# Minibinder variants against nucleoid-associated protein EPN90_01555

The binder covered a largely helical surface of EPN90_01555, a nucleoid-associated protein from Bacteria candidate phyla. The site comprised an N-terminal helix mixing hydrophobic and basic residues, a short polar loop, one face of a later helix and the C-terminal tail.

Target sequence, possibly one domain of the protein: MFSKLKQFKDMRSQAKNIQSALAGESAEGSAAWGKVKVVMNGNQEVTTVSIDSELLQEKAKLETALKEATNEVIKKIQKIMTEKVKKMGGLPGIGT

Starting minibinder, 94 residues: LRRIARRLRRAIREFRRQARDEARSEESRRAALSVARILARLLRLVQNPSATGASFALALINAFVDRPDGATDLQQAHMGEVLQEFERETARAQ

A model of the two together, with the target as the first chain:
Amino acid sequence: MFSKLKQFKDMRSQAKNIQSALAGESAEGSAAWGKVKVVMNGNQEVTTVSIDSELLQEKAKLETALKEATNEVIKKIQKIMTEKVKKMGGLPGIGT
Amino acid sequence: LRRIARRLRRAIREFRRQARDEARSEESRRAALSVARILARLLRLVQNPSATGASFALALINAFVDRPDGATDLQQAHMGEVLQEFERETARAQ
Repeated sequence: MFSKLKQFKDMRSQAKNIQSALAGESAEGSAAWGKVKVVMNGNQEVTTVSIDSELLQEKAKLETALKEATNEVIKKIQKIMTEKVKKMGGLPGIGT
Repeated sequence: LRRIARRLRRAIREFRRQARDEARSEESRRAALSVARILARLLRLVQNPSATGASFALALINAFVDRPDGATDLQQAHMGEVLQEFERETARAQ
């Protein structure tokens, strides 16, 4: 009982630490030769969208570039999270 | 993943029973419902064939952080055991 409760609280504390560390991470996805950029933090919040004005008249190209940049930044953020969890050996008490 | 899905279903049923237990405080009953909702999200993720290891890891982190206020020590320990099993089973599935 007591050791399992303490283990849960330690794991929650570690999860909060991981979440806080991820908030300090950032990644950028880009498409259309850098004319569309999406920046996301480790909590999967988009913090910046940058669009070159020449694409504003090319709706189909802009939509495709936004999709590509968004998918790229999501993959980068997922990789950052996976690496941080691996470096920490998983959550406390899960160590196998 | 079939083992963790069964474990999640059992835990969801148990927390839903606790949510209906009149001997418990209103806060503990609300906490039980919230835990059941959190575990149901994990169950839906486990049942998604497109889910990846990164999505499991993020969902696990969020589940630990989202613990509702008012959960008793026993409820916290039970939730923790289920989340530990989730991590072990999803890590091995990758």

The binder met this surface with helices 3 and 4 and the loop between them. Each step mutated the incumbent, the best design up to that point. All structures and changes in binding were predicted, not measured.

## The faces of helices 3 and 4

Predicted affinity for the target after A77->Y was reduced. The alanine on binder helix 4 had rested against target K4. The variant could not be placed reliably, so crowding by the much larger ring was only a possible explanation.

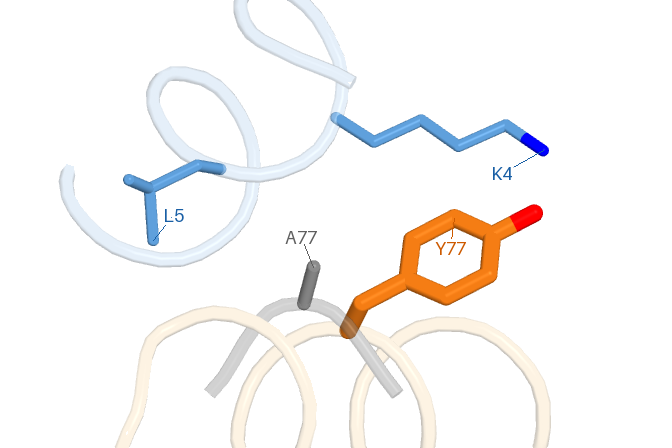
A77->Y laid onto the earlier pose, with the old side chain gray, the new one orange and target K4 and L5 blue. The close-ups each come from a single predicted structure, whose polar contacts are dashed; a bond that most other predictions lack is treated as absent in the text.

Note on A54->N: it left predicted affinity about as it was. On binder helix 3, alanine's contact with target Q78 gave way to a hydrogen bond with target T82, apparently an even trade. The alanine stayed.

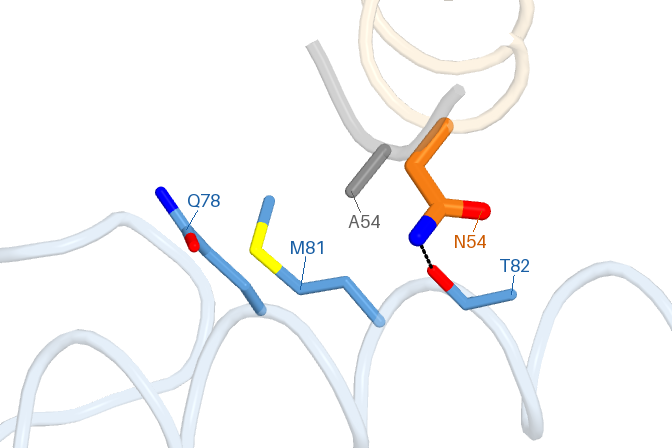
A54->N near target Q78, M81 and T82.

In the F64->Y variant, modelled recognition of the target was poorer than in the incumbent. The phenylalanine had nestled among target F8, M11, R12, A15 and L91. A hydroxyl may be costly to bury in such mostly nonpolar surroundings, though the variant's position was too uncertain to tell.

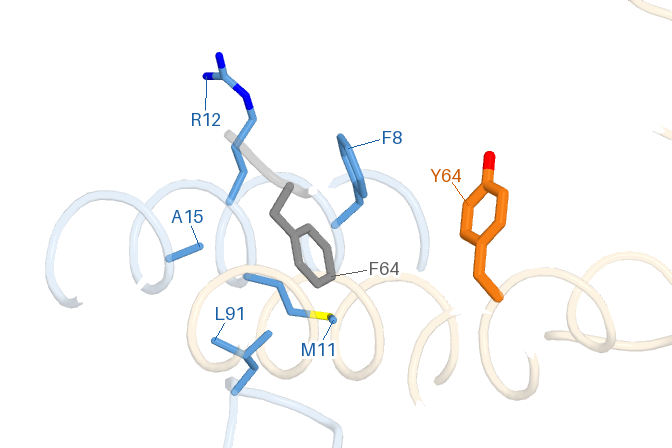
F64->Y laid onto the earlier pose, among target F8, M11, R12, A15 and L91.

When A54->D/L58->V/Q76->F/E81->L was introduced, predicted binding declined. The mutations shortened binder L58, which had lain against target Q44 and M81, and removed the charge that paired binder E81 with target K4. No dependable complex emerged, and no single mutation could be blamed.

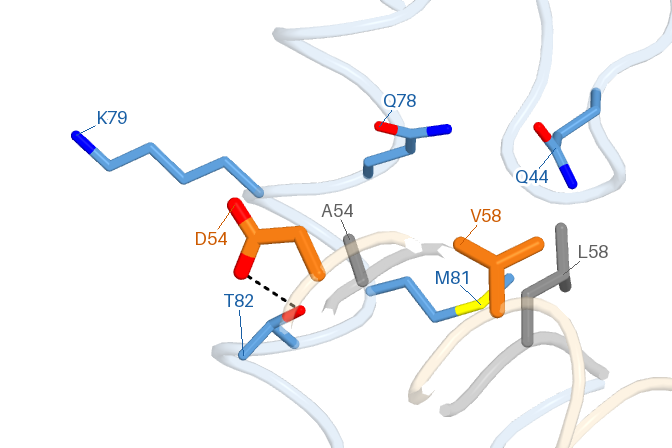
L58->V and A54->D with target Q44, Q78 and M81.

With A57->T/F64->Y/M79->V/L83->F, the complex was predicted to be more loosely bound. Binder M79 had touched target F8, while binder A57 and L83 had little contact. The set repeated the unfavorable tyrosine, but its binding geometry was unresolved and the other mutations could also have mattered.

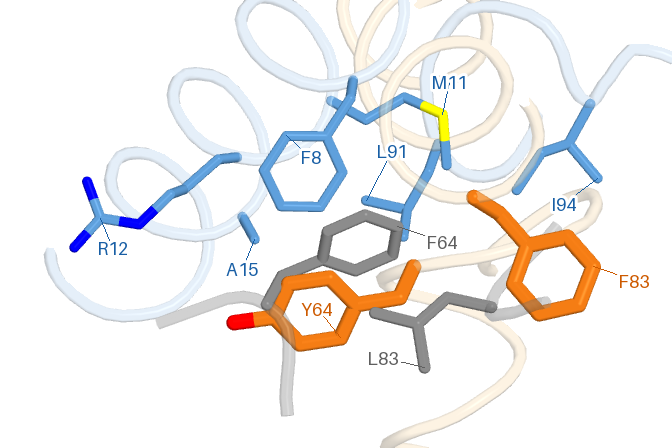
F64->Y and L83->F laid onto the earlier pose, near target F8, M11 and I94.

## The target's tail and the binder's connecting loop

E87->G improved predicted binding and was carried forward. The glutamate on helix 4 had leaned on target I94, whereas glycine only grazed target P92 and G93. Binder A57 and L60 now reached target I94, and binder A91 met target G93. Removing the side chain may have let the tail settle closer.

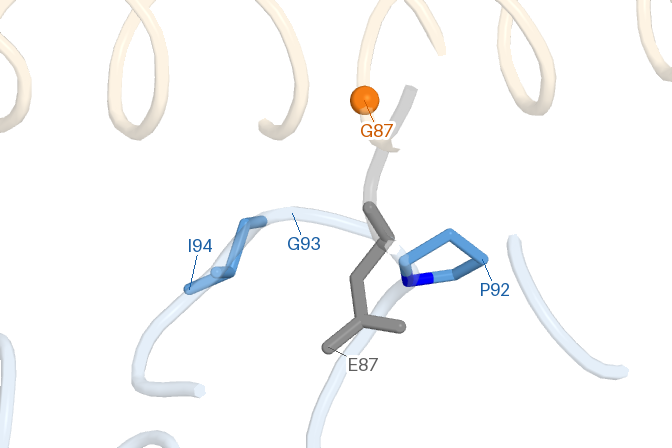
E87->G beside target P92, G93 and I94.

Computed affinity after A54->Q/L74->W/G87->L/R88->Q was reduced. Tryptophan lost the contact that binder L74 had made with target M1, and the new binder L87 and Q88 only brushed the target. Binder A57 and L60 exchanged target I94 for other partners, consistent with bulk at position 87 displacing the tail, although that mutation was not isolated.

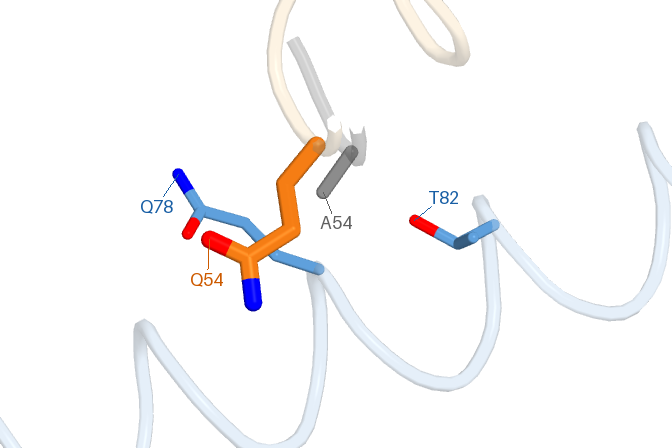
A54->Q near target Q78 and T82, with the old binder laid onto the new pose.

Note on R67->V: it improved predicted affinity, and the variant became the incumbent. The arginine in the binder's loop had held a positive charge close to target R12. Valine kept the contact with target F8, the backbones of binder V67 and F64 hydrogen-bonded to target R12, and binder D69 formed a salt bridge with it. Relief of charge repulsion was the likely cause.

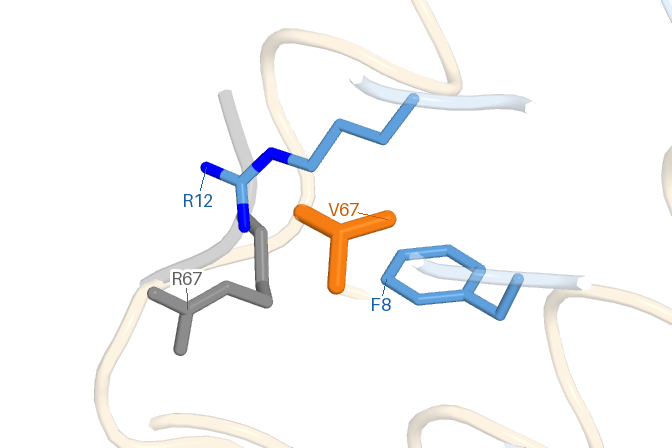
R67->V beside target F8 and R12.

In the A54->Y/V67->Y/D73->F/Q76->V variant, predicted recognition was far poorer than in the incumbent. Aromatic rings replaced smaller residues that had touched target Q78, F8 and L5. They may not have fitted, but there was no trustworthy pose from which to judge.

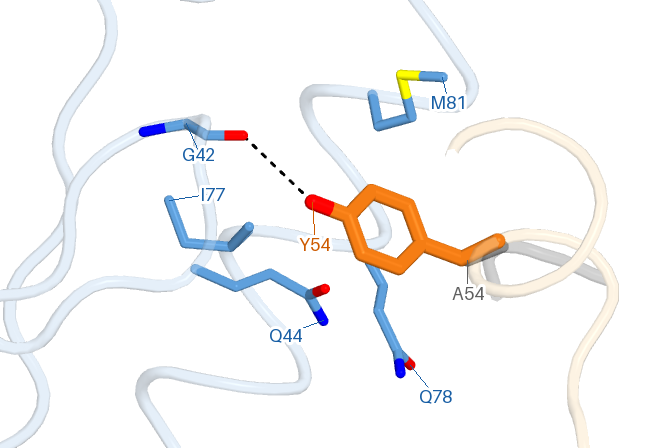
A54->Y with target Q44, I77, Q78 and M81.

When A54->V/L60->Y/N62->F/D69->S was introduced, modelled binding held roughly steady. Binder Y60 spread along the target's tail and hydrogen-bonded to the backbone of its P92, while binder V54 added target M81. Binder F62 lay against target Q19 and N43 but gave up a hydrogen bond to the former, and serine lost the salt bridge to target R12. Gains and losses may have cancelled, and the set was not kept.

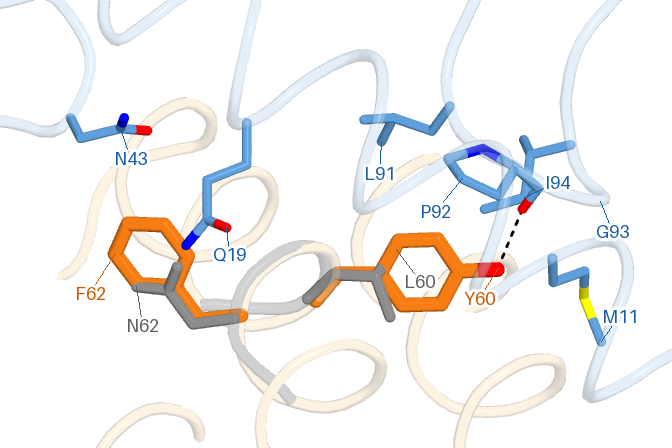
L60->Y and N62->F with target Q19, N43, L91, P92 and I94.

## Around the target's N-terminal helix

With Q76->F, the modelled complex seemed about as tightly bound. The ring on helix 4 met target L5 and F8, as glutamine had. A more hydrophobic side chain brought no evident benefit, and the incumbent stood.

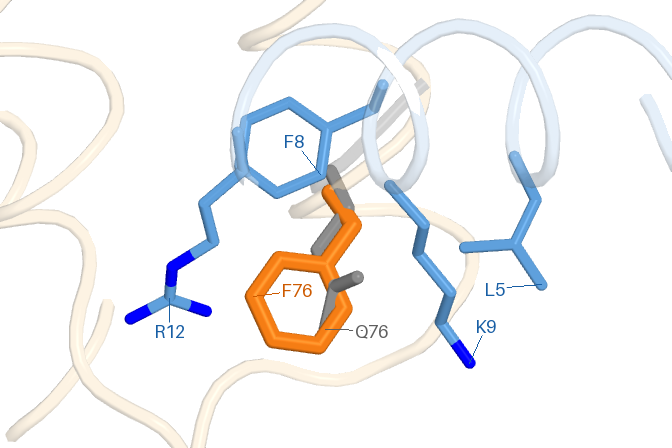
Q76->F beside target L5 and F8.

A54->R/V67->A/A77->V/E81->D had essentially no effect on predicted binding and was set aside. Binder V77 reached target M1, K4 and L5, and binder D81 kept the salt bridge to target K4, but binder R54 found no stable partner. Binder A67 retained the backbone hydrogen bond to target R12, fitting the idea that a small, uncharged residue sufficed there.

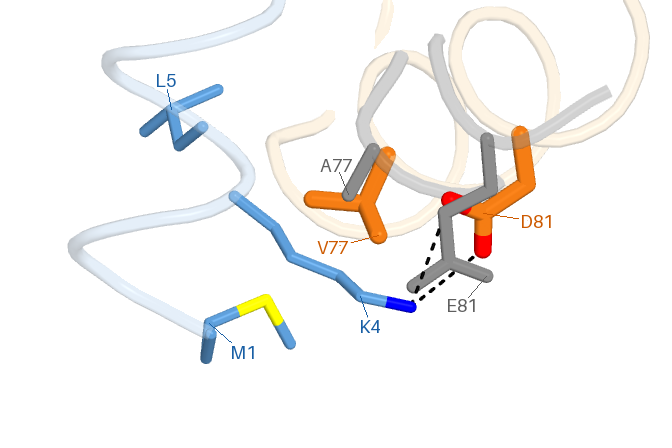
A77->V and E81->D with target M1, K4 and L5.

Expected affinity after L60->I was about unchanged. The binder side chain shifted from target L91 to target I94, exchanging one hydrophobic partner in the tail for another. Leucine was retained.

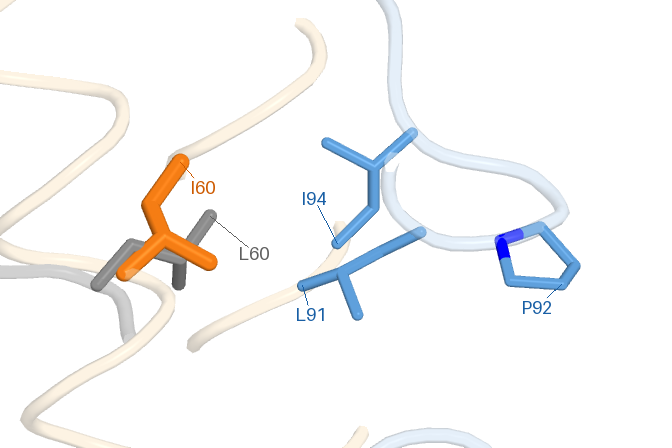
L60->I near target L91, P92 and I94.

Note on F64->M/V65->W/M79->Y/E81->D: it greatly weakened predicted affinity. Methionine lost the phenylalanine's packing against target F8 and R12, and tryptophan kept only target K16 of the valine's partners. The binder's loop also lost its hydrogen bond and salt bridge to target R12. Binder Y79 and D81 still engaged target F8 and K4, respectively, so the helix 3 mutations were the likelier causes.

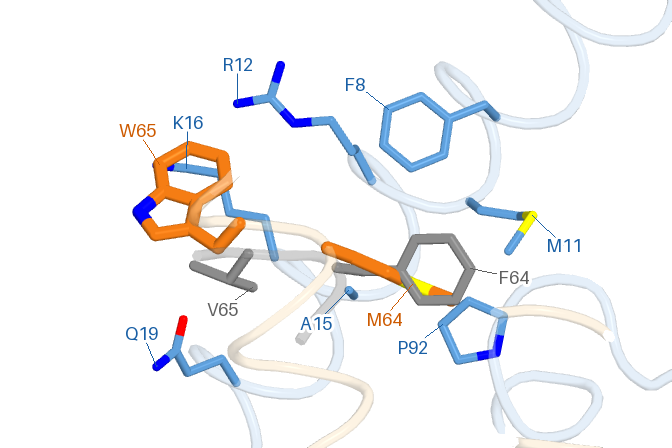
F64->M and V65->W with target F8, M11, R12, A15 and K16.

## The target's polar loop and neighboring helices

In the L58->A variant, predicted recognition was about equal to that of the incumbent, which stayed. Alanine still touched target M81 but no longer reached target Q44, suggesting that leucine's extra bulk had contributed little.

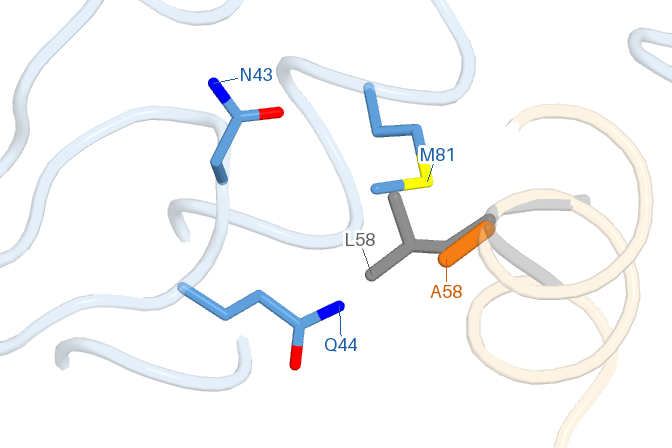
L58->A near target N43, Q44 and M81.

When D69->V was introduced, computed binding held about steady, and the mutation was not adopted. Valine made no lasting target contact. The lost salt bridge to target R12 thus appeared dispensable, as ion pairs exposed to water often are.

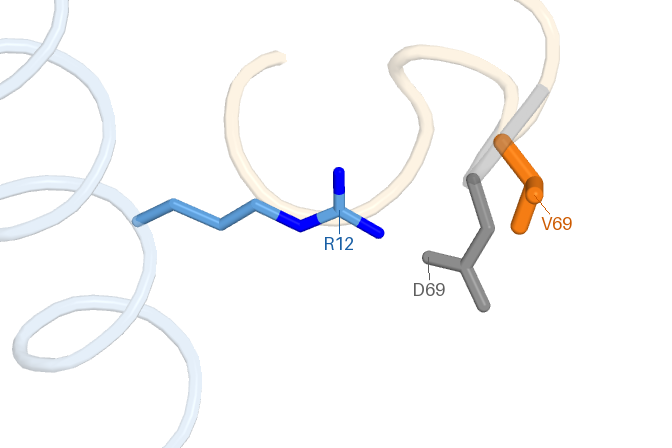
D69->V beside target R12.

With A57->L/L58->R/N62->A/Q76->M, the modelled complex seemed far more tightly bound, and all four mutations entered the incumbent. Binder L57 settled against target M81 and V85, where alanine had hardly reached. Binder R58 hydrogen-bonded to target Q44 and to the backbone of target G42 and N43, while also lying against target M81. Binder A62 gave up a hydrogen bond to target Q19, and binder M76 kept the contacts with target L5 and F8. The contacts pointed to positions 57 and 58, but this step alone could not divide the credit.

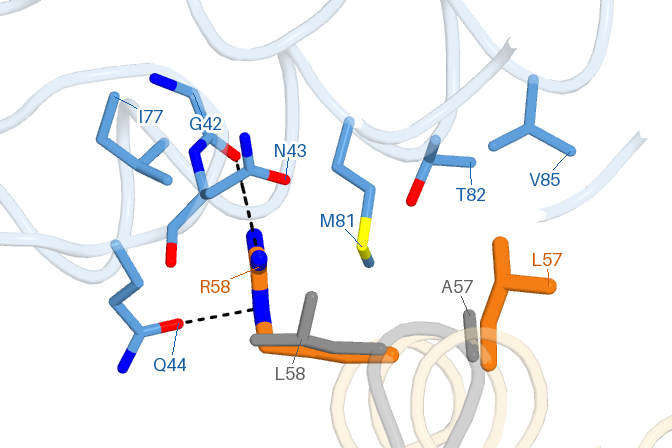
L58->R and A57->L with target G42, N43, Q44, M81 and V85.

R58->M weakened predicted binding. Methionine preserved the packing against target Q44 and M81 but made none of the hydrogen bonds to the target's polar loop. Since leucine and alanine had been about equivalent here, arginine's advantage probably came from its hydrogen-bonding tip.

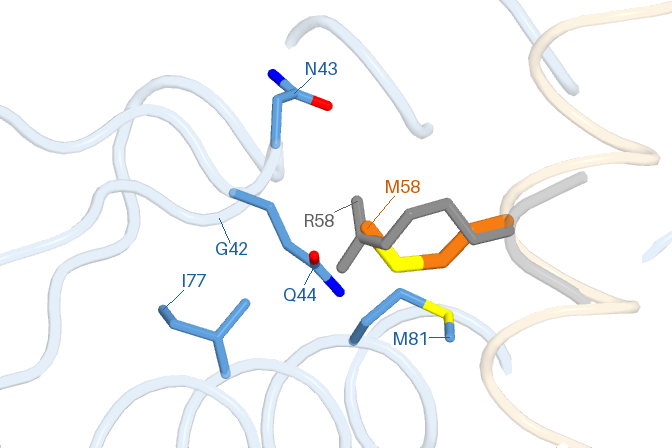
R58->M with target G42, N43, Q44 and M81.

Predicted affinity after I61->A was sharply reduced. Isoleucine had fitted against target A15, I18 and Q19, and alanine reached only the first. Binder L57 also lost target M81, and binder R58 lost its hydrogen bonds to target G42 and Q44. The isoleucine seemed to seat this whole stretch of helix 3.

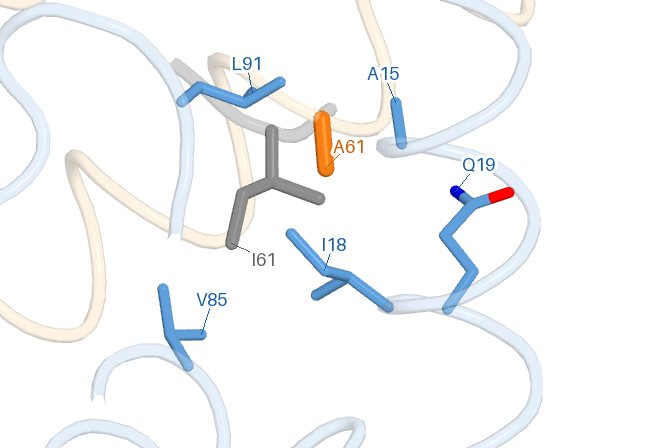
I61->A beside target A15, I18 and Q19.

## The whole interface

The best design carried A57->L/L58->R/N62->A/R67->V/Q76->M/E87->G. It was predicted to bind far better than the start, with a confidently modelled interface.

Final sequence: LRRIARRLRRAIREFRRQARDEARSEESRRAALSVARILARLLRLVQNPSATGASFLRALIAAFVDVPDGATDLQMAHMGEVLQEFGRETARAQ

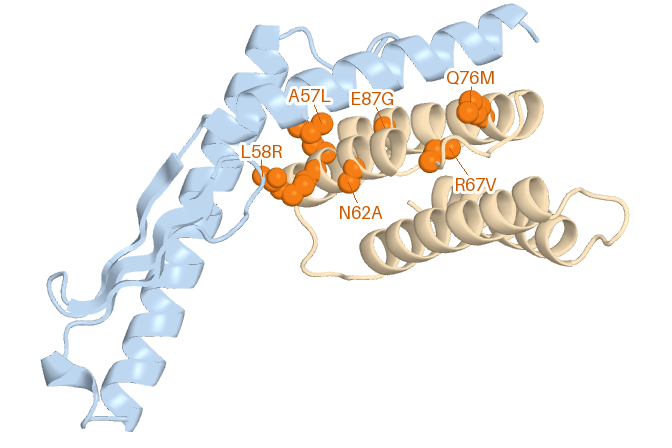
The final complex, with the target pale blue, the binder pale orange and side chains that differ from the start as orange spheres.

The predictions favored a hydrophobic core on binder helix 3, with I61 against target A15, I18 and Q19, and F64 among target F8, M11, R12 and L91. They also favored arginine at binder position 58, bonding to the target's polar loop. Binder L57 and V65 extended the packing, though neither was tested alone. A small, uncharged residue suited binder position 67 beside target R12, and glycine suited binder position 87 by the tail. Binder positions 54, 60, 69 and 76 tolerated several substitutions.

The changes to avoid in the binder, according to the predictions, were shrinking I61, adding a hydroxyl to F64, removing the polar tip of R58, placing tyrosine at 77 and restoring a positive charge at 67. Combinations that added several aromatic residues were neutral at best.